Mutating a nanobody against a Bacteroidota RNA-binding protein

The target was an RNA-binding protein from Bacteroidota, or possibly one domain of it: MRRSKGQPIGEVIKELLKNYDITSKFNEAHIITSWDKLMGPSVTKYTVKIEVEKRILFVKLSNAALKQELSYARQKIKKMLNDEVGEEVLLDVRIY

The starting binder was a nanobody: EVQLVESGGGLVQAGGSLRLSCVASGITLSESFLAWYRQPPGNERDWVATILSRLILVADSVKGRFTVSRDNAKNTLYLQMNSLEPEDTATYYCWDLENRIWGQGTLVTVSS

Co-folded model of the target and the binder:
């Protein structure tokens, strides 16, 4: 190509950021689906809210004993979920 | 490395009882997240029970009939199944949540 197709650099940067945002949202959805698959109905039954924000998984549980058990296993949960997705999506896990 | 071996399945009449065993090696059962699943003939695997370090969760469909226990000295997880119904017919599996390892399964057939 004898030139860049006439695209301004600002338009190229916007397209790159859009693709990054789409990939990030896909990874978030994949983490949430993996939570259901790995933990199973025993845990998902008590999962009130699950979301990923700034690479942190936040899980709200309605069962105090389960909350305590999973809070001790936060690093294990992080590793399990990242391994299932195949990349380091999560930096931390918070159980509340 | 990590290995789960189920046993204790068989043919039992409705209303009867059966105890399944899952012997673990390569992990410390008291520190592990394990589960029982079952796969009825021609169907997908269904969750039965999960044992966490100190907490046991049991599916509503078998609550009151099935209980879970463990023997840490034998590194063995048990599933005590009482008041069995034909709908409980399935291959029962032990599952390690962290290592994502299934056992080979043990067949339970409940006749009417």
């Amino acid at each position: 190509m004898r030139r860049s197709k006439g695209q301004p650099i600002g338009e190229v940067i916007k397209e790159l950021l859009k693709n990054y945002d789409i990939t990030s949202k896909f990874n978030e959805a994949h983490i949430i689906t993996s939570w259901d698959k790995l933990m199973g109905p025993s845990v998902t039954k008590y999962t009130v809210k699950i979301e990923v924000e700034k690479r942190i998984l936040f899980v709200k549980l309605s069962n105090a004993a389960l909350k305590q058990e999973l809070s001790y296993a936060r690093q294990k949960i992080k590793k399990m979920l990242n391994d299932e997705v195949g990349e380091e999506v999560l930096l931390d896990v918070r159980i509340y | 490395e990590v290995q789960l071996v189920e046993s204790g399945g068989g043919l039992v009449q409705a209303g009867g009882s059966l105890r399944l065993s899952c012997v673990a090696s390569g992990i410390t059962l008291s520190e592990s997240f394990l589960a029982w699943y079952r796969q009825p003939p021609g169907n997908e695997r269904d969750w039965v029970a999960t044992i966490l370090s100190r907490l046991i969760l049991v599916a509503d469909s078998v609550k009151g009939r099935f209980t879970v226990s463990r023997d840490n000295a034998k590194n063995t997880l048990y599933l005590q199944m009482n008041s069995l119904e034909p709908e409980d017919t399935a291959t029962y599996y032990c599952w390690d949540l962290e290592n994502r390892i299934w056992g080979q399964g043990t067949l339970v057939t409940v006749s009417s």

The site was largely helical, with nonpolar target residues such as Met39, Leu66, Leu70 and Ala73 among the charged Lys45, Glu69, Lys76 and Glu84. The nanobody met it with all three CDR loops and part of its framework. Residues are numbered sequentially along each chain, not by an antibody scheme. Every structure and binding outcome here was computed, and none was measured. The starting nanobody served as the first lead.

The first mutant combined p.Phe33Arg in CDR1 with p.Leu52Ser in CDR2. Binder Phe33 had rested on target Leu70 and Ala73, and Leu52 on target Glu69. Computed binding went down sharply. No reliable pose emerged, perhaps because two nonpolar contacts had been traded for groups that prefer water.

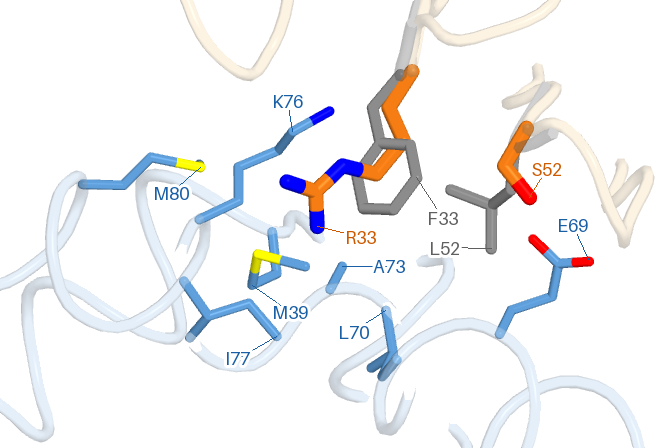
Mutations p.Phe33Arg and p.Leu52Ser overlaid on the lead's pose near target Glu69, Leu70 and Ala73, with old side chains gray, new ones orange and target residues blue. Throughout, dashed lines are the polar contacts of just the one model drawn; some don't hold up in repeat predictions, and the text doesn't count them.

Next, p.Leu55Asp replaced a CDR2 leucine lying against target Ala65, Leu66 and Glu69, while p.Arg100Asp replaced a CDR3 arginine that touched target Leu38 and formed a salt bridge with Glu84. The mutant was predicted to bind far more weakly. Its placement was uncertain, but each aspartate would probably have faced a repelling target glutamate.

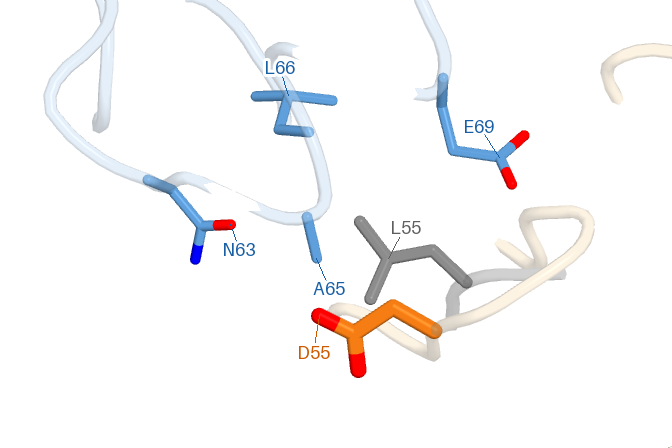
Mutation p.Leu55Asp overlaid on the lead's pose near target Ala65, Leu66 and Glu69.

In CDR2, p.Thr50Leu and p.Leu52Asn changed a hydrogen-bond partner of target Ser42 and the leucine against target Glu69. The pair was predicted to impair binding severely. The complex could not be modelled with confidence; losing the hydroxyl, the nonpolar contact or both may have been responsible.

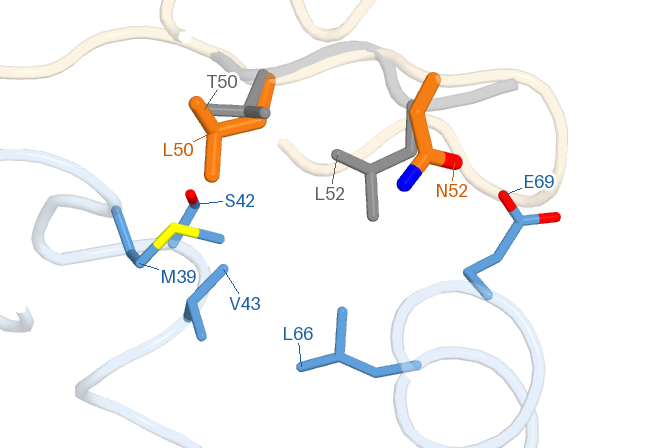
Mutations p.Thr50Leu and p.Leu52Asn overlaid on the lead's pose near target Ser42, Val43 and Glu69.

Mutations p.Arg54His and p.Leu55Ile involved a residue with a backbone hydrogen bond to target Glu69 and the leucine on target Ala65, Leu66 and Glu69. Computed binding was essentially unchanged, and the lead was retained. Binder His54 kept the backbone bond and added packing and another hydrogen bond to Glu69. Ile55 touched the same residues as leucine, as might be expected of its equally nonpolar isomer.

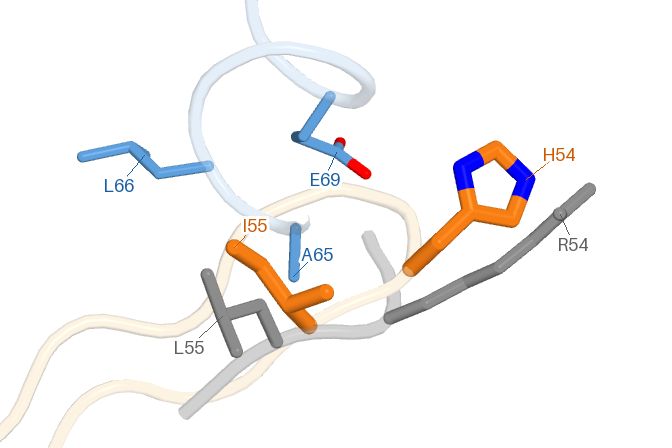
Mutations p.Arg54His and p.Leu55Ile beside target Ala65, Leu66 and Glu69.

Another mutant carried p.Ser53His and p.Leu57Phe. Binder Ser53 had made a backbone hydrogen bond to target Glu69, and Leu57 had touched target Ser42. Computed binding went down. The larger rings may have fitted poorly, though without a dependable pose the cause remained open.

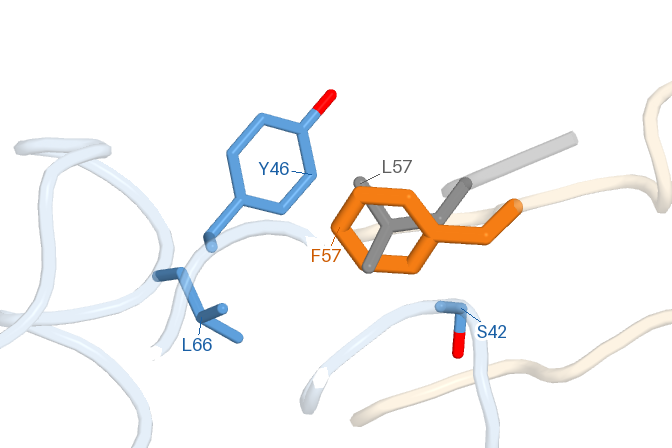
Mutation p.Leu57Phe near target Ser42, Tyr46 and Leu66.

Mutation p.Phe33Arg was then paired with p.Arg100Thr, altering the ring on target Leu70 and Ala73 and the salt-bridge partner of target Glu84. This mutant was predicted to bind more weakly. Its pose was unresolved, but it plausibly suffered from a charge on a nonpolar patch, a missing ion pair, or both.

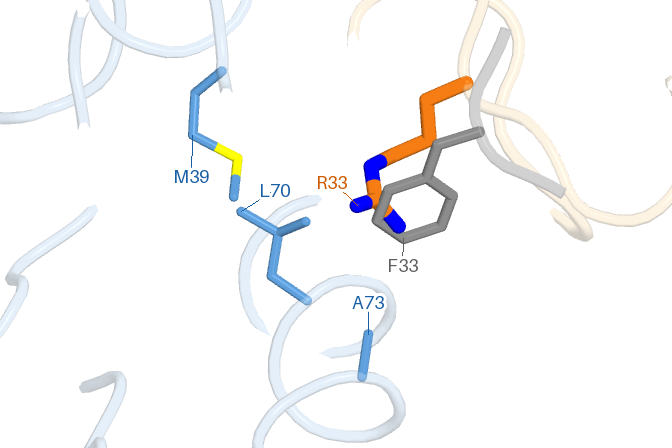
Mutation p.Phe33Arg near target Met39, Leu70 and Ala73.

With p.Phe33Trp, the same ring on target Leu70 and Ala73 was enlarged, and p.Glu98Asp shortened a CDR3 residue that touched target Lys76 and Met80 and formed a salt bridge with the lysine. Computed binding went up greatly, and the mutant became the current lead. Binder Trp33 kept both earlier contacts and also reached target Met39, Lys76, Ile77 and Met80. Asp98 gave up Met80 but held the salt bridge. The broad indole probably covered the nonpolar patch more fully, although neither mutation was tested alone.

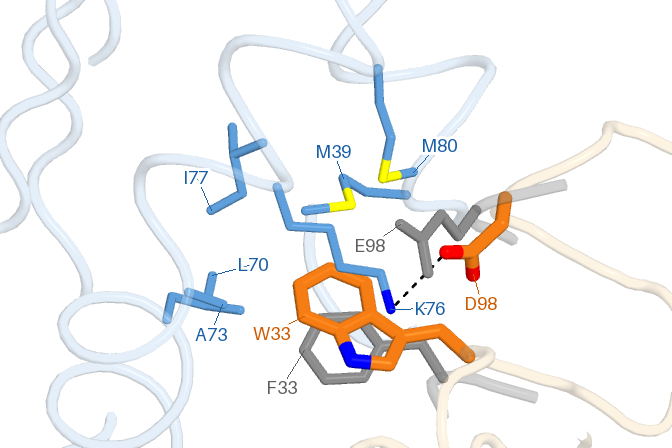
Mutations p.Phe33Trp and p.Glu98Asp with target Met39, Leu70, Ala73, Lys76, Ile77 and Met80.

On this background, p.Leu52Asp and p.Leu97Phe replaced leucines that touched target Glu69 and Met39, respectively. Together they were predicted to impair binding heavily. No trustworthy arrangement was found. An acid beside Glu69 was a likely liability, and the rigid ring at binder position 97 may have been another.

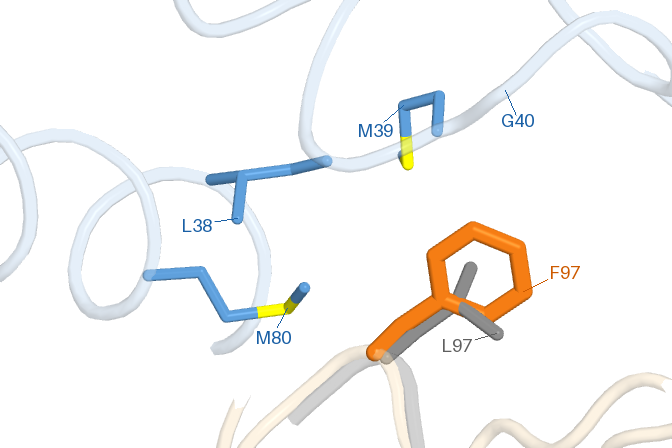
Mutation p.Leu97Phe overlaid on the lead's pose near target Leu38, Met39 and Met80.

Mutations p.Glu31Arg and p.Asp98Pro addressed two partners of target Lys76, the first linked by a backbone hydrogen bond and the second by a salt bridge. Computed binding fell. Binder Arg31 only grazed the lysine, and Pro98 lay on target Met80 instead. Removing two negative charges and adding a positive one probably suited Lys76 poorly.

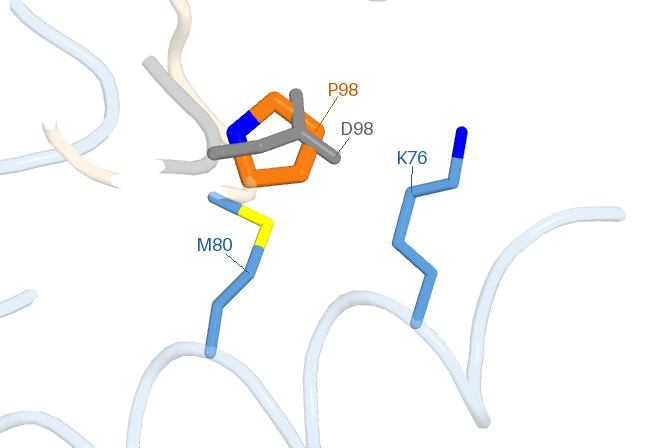
Mutation p.Asp98Pro near target Lys76 and Met80.

The leucines on target Glu69 and Met39 were changed again, by p.Leu52Phe and p.Leu97Met. The mutant was predicted to bind more tightly and took over as the current lead. Binder Phe52 touched target Val43 and Leu66 as well as Glu69, while Met97 stayed on Met39. Elsewhere in the binder, Thr50 gained packing on target Ser42 and Leu57 on target Leu66, whereas Trp33 lost target Met80. Wider nonpolar contact around CDR2 was a plausible cause, though the methionine may have contributed.

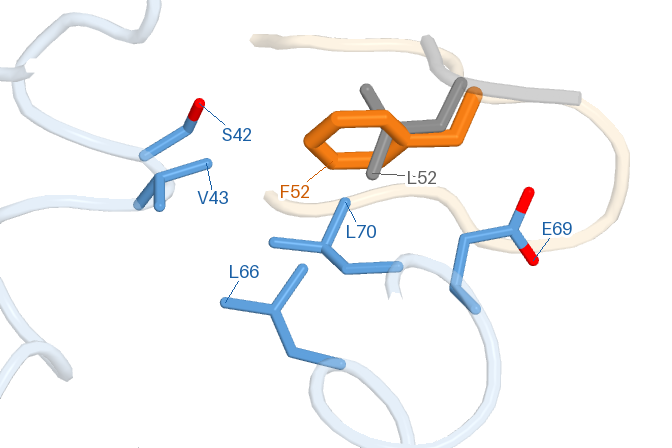
Mutation p.Leu52Phe among target Val43, Leu66, Glu69 and Leu70.

Next came p.Leu55Asn, at the leucine on target Ala65, Leu66 and Glu69, and p.Asp98Tyr, at the acid paired with target Lys76. Computed binding dropped steeply. Binder Asn55 gained hydrogen bonds to Glu69 but lost Leu66, and Tyr98 lay against Lys76 and Met80 with no salt bridge. The new contacts apparently could not repay the lost nonpolar packing and charge pairing.

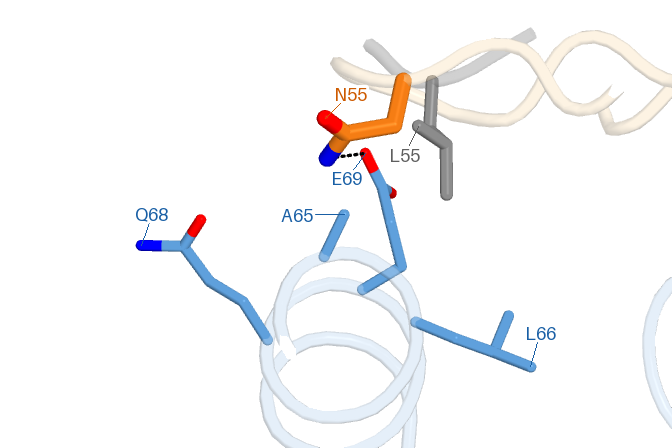
Mutation p.Leu55Asn beside target Ala65, Leu66 and Glu69.

Mutation p.Ser53Pro replaced the serine whose backbone bonded to target Glu69, and p.Trp95Tyr changed a CDR3 residue with no persistent target contact. The pair was predicted to improve binding and was carried forward into the current lead. Binder Pro53 hardly met Glu69, and Tyr95 made no lasting contact either. Binder Phe52 lost target Val43, and Arg100 came near the like-charged target Lys37. These contacts did not explain the gain; proline may have stiffened the loop in a useful shape.

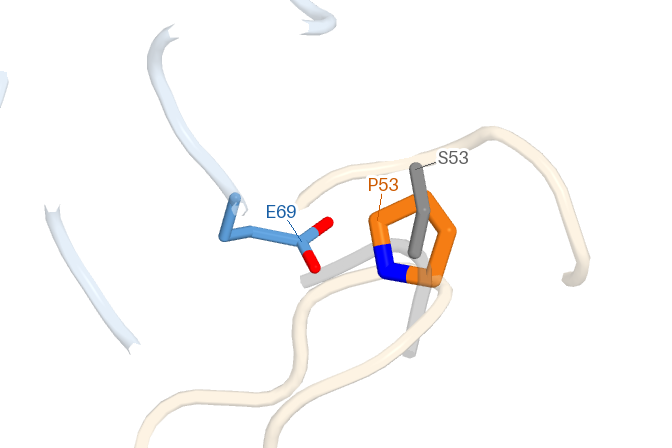
Mutation p.Ser53Pro near target Glu69.

Mutations p.Pro53Thr and p.Leu55Arg then replaced that proline, at the fringe of target Glu69, and the leucine on target Ala65, Leu66 and Glu69. Much weaker binding was predicted. Both new residues made backbone hydrogen bonds to Glu69, but Arg55 lacked the Leu66 contact. Binder Phe52 exchanged target Leu70 for Val43, and Arg54 lost a salt bridge that it made with Glu69 in the lead. Disturbed packing across the loop seemed to outweigh the added bonds.

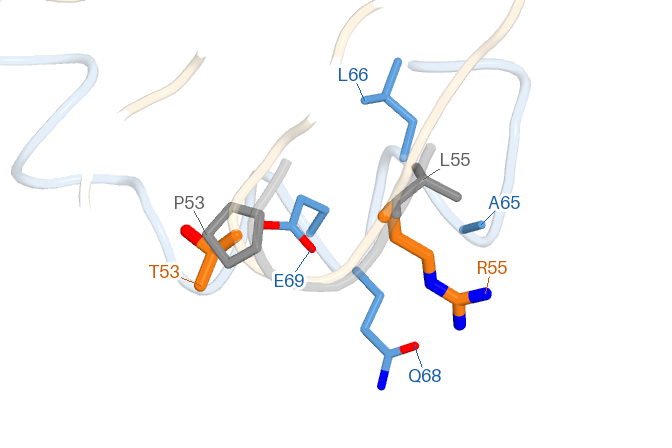
Mutations p.Pro53Thr and p.Leu55Arg beside target Ala65, Leu66 and Glu69.

In a further mutant, p.Phe52Gly removed the ring on target Leu66, Glu69 and Leu70, and p.Arg100Asn changed the arginine that touched target Leu38 and paired with Glu84. Computed binding went far down. No pose was credible, consistent with the loss of a nonpolar anchor and a salt bridge at once.

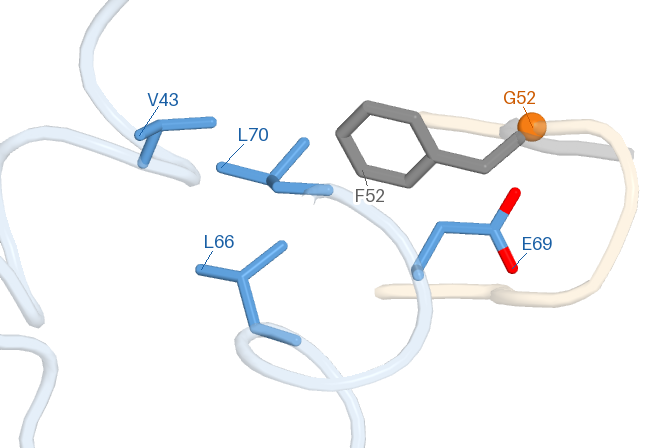
Mutation p.Phe52Gly overlaid on the lead's pose near target Leu66, Glu69 and Leu70.

Two CDR1 side chains were made smaller by p.Glu31Asp and p.Trp33Val. Binder Glu31 had bonded through its backbone to target Lys76, and Trp33 had spanned target Met39, Leu70, Ala73, Lys76 and Ile77. The mutant was predicted to bind more weakly. Asp31 only brushed Lys76, Val33 held no stable contact, and binder Phe52 lost Leu70. Valine, though nonpolar, was probably too short to reach the patch.

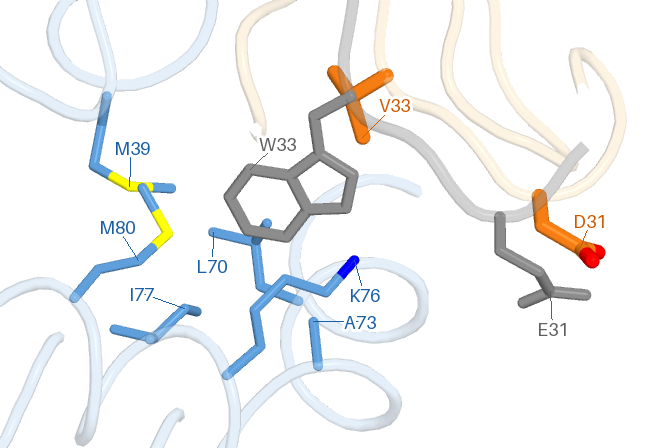
Mutations p.Glu31Asp and p.Trp33Val near target Met39, Leu70, Ala73 and Lys76.

Mutations p.Phe52His and p.Pro53Asn altered the ring on target Leu66, Glu69 and Leu70 and the proline skirting Glu69. They were predicted to impair binding greatly. The binder could not be placed reliably. Histidine's smaller, more polar ring may have suited the leucines poorly, and the loop may have loosened without proline.

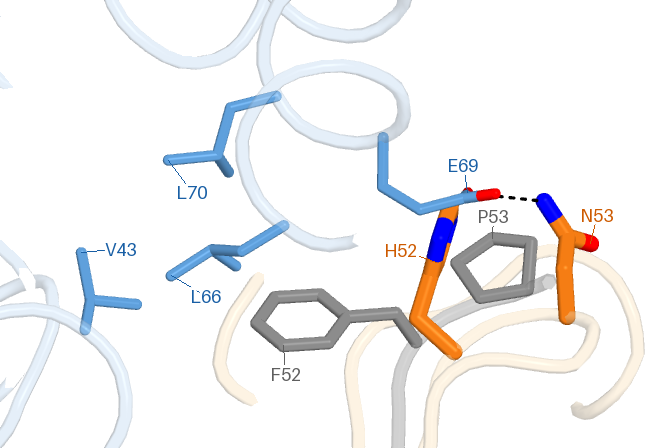
Mutations p.Phe52His and p.Pro53Asn near target Leu66, Glu69 and Leu70.

Tyrosines were introduced by p.Pro53Tyr and p.Arg100Tyr, in place of the proline near target Glu69 and the arginine on target Leu38 and Glu84. Computed binding went down by a wide margin. No convincing pose remained to show why, but tyrosine could supply neither proline's backbone constraint nor arginine's charge.

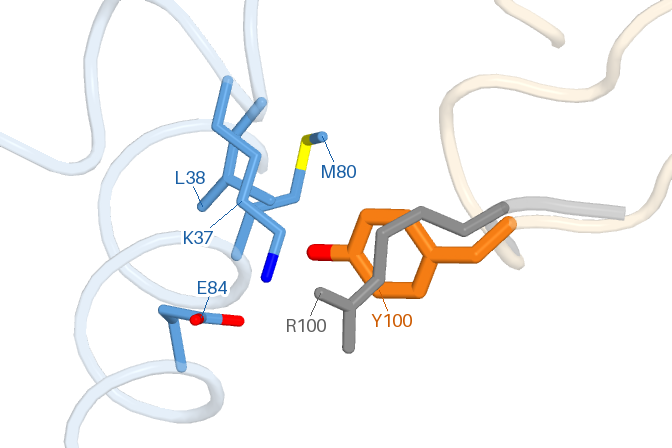
Mutation p.Arg100Tyr near target Lys37, Leu38 and Glu84.

The best design overall carried p.Phe33Trp, p.Leu52Phe, p.Ser53Pro, p.Trp95Tyr, p.Leu97Met and p.Glu98Asp. It had a confidently modelled interface and was predicted to bind far more tightly than the starting nanobody: EVQLVESGGGLVQAGGSLRLSCVASGITLSESWLAWYRQPPGNERDWVATIFPRLILVADSVKGRFTVSRDNAKNTLYLQMNSLEPEDTATYYCYDMDNRIWGQGTLVTVSS

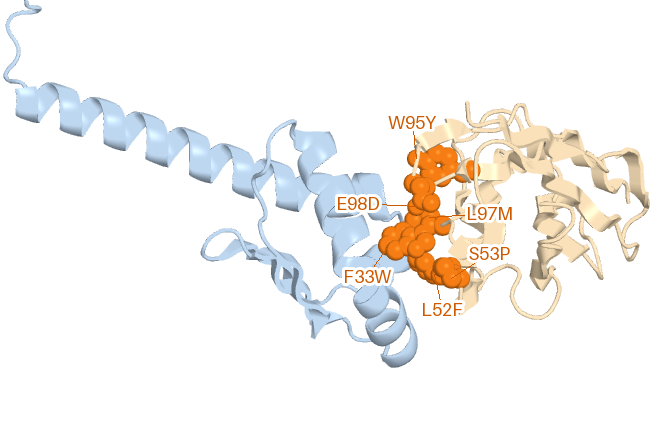
The final complex, with the target pale blue, the binder pale orange and side chains that differ from the start as orange spheres.

Because mutations always came in pairs, preferences at single positions remained inferences. The predictions favored large nonpolar rings at two binder positions: tryptophan at 33, over target Met39, Leu70, Ala73 and Ile77, and phenylalanine at 52, over target Leu66, Glu69 and Leu70. They also favored leucine or isoleucine at 55 against target Ala65 and Leu66, methionine or leucine at 97 against target Met39, and, tentatively, proline at 53.

Around this packing, the predictions favored complementary charges, with an acid at binder position 98 for target Lys76 and arginine at 100 for target Glu84. Binder Glu31 on target Lys76, Thr50 on target Ser42 and Arg54 on target Glu69 also persisted, as did the untested framework contacts of Trp47 with target Pro41 and Ser42 and of Asp60 with target Lys45. The changes to avoid, on these predictions, were small, polar or charged side chains at binder positions 33, 52 and 55, loss of the salt bridges at 98 and 100, and hydrogen bonds to target Glu69 gained at the expense of nonpolar packing.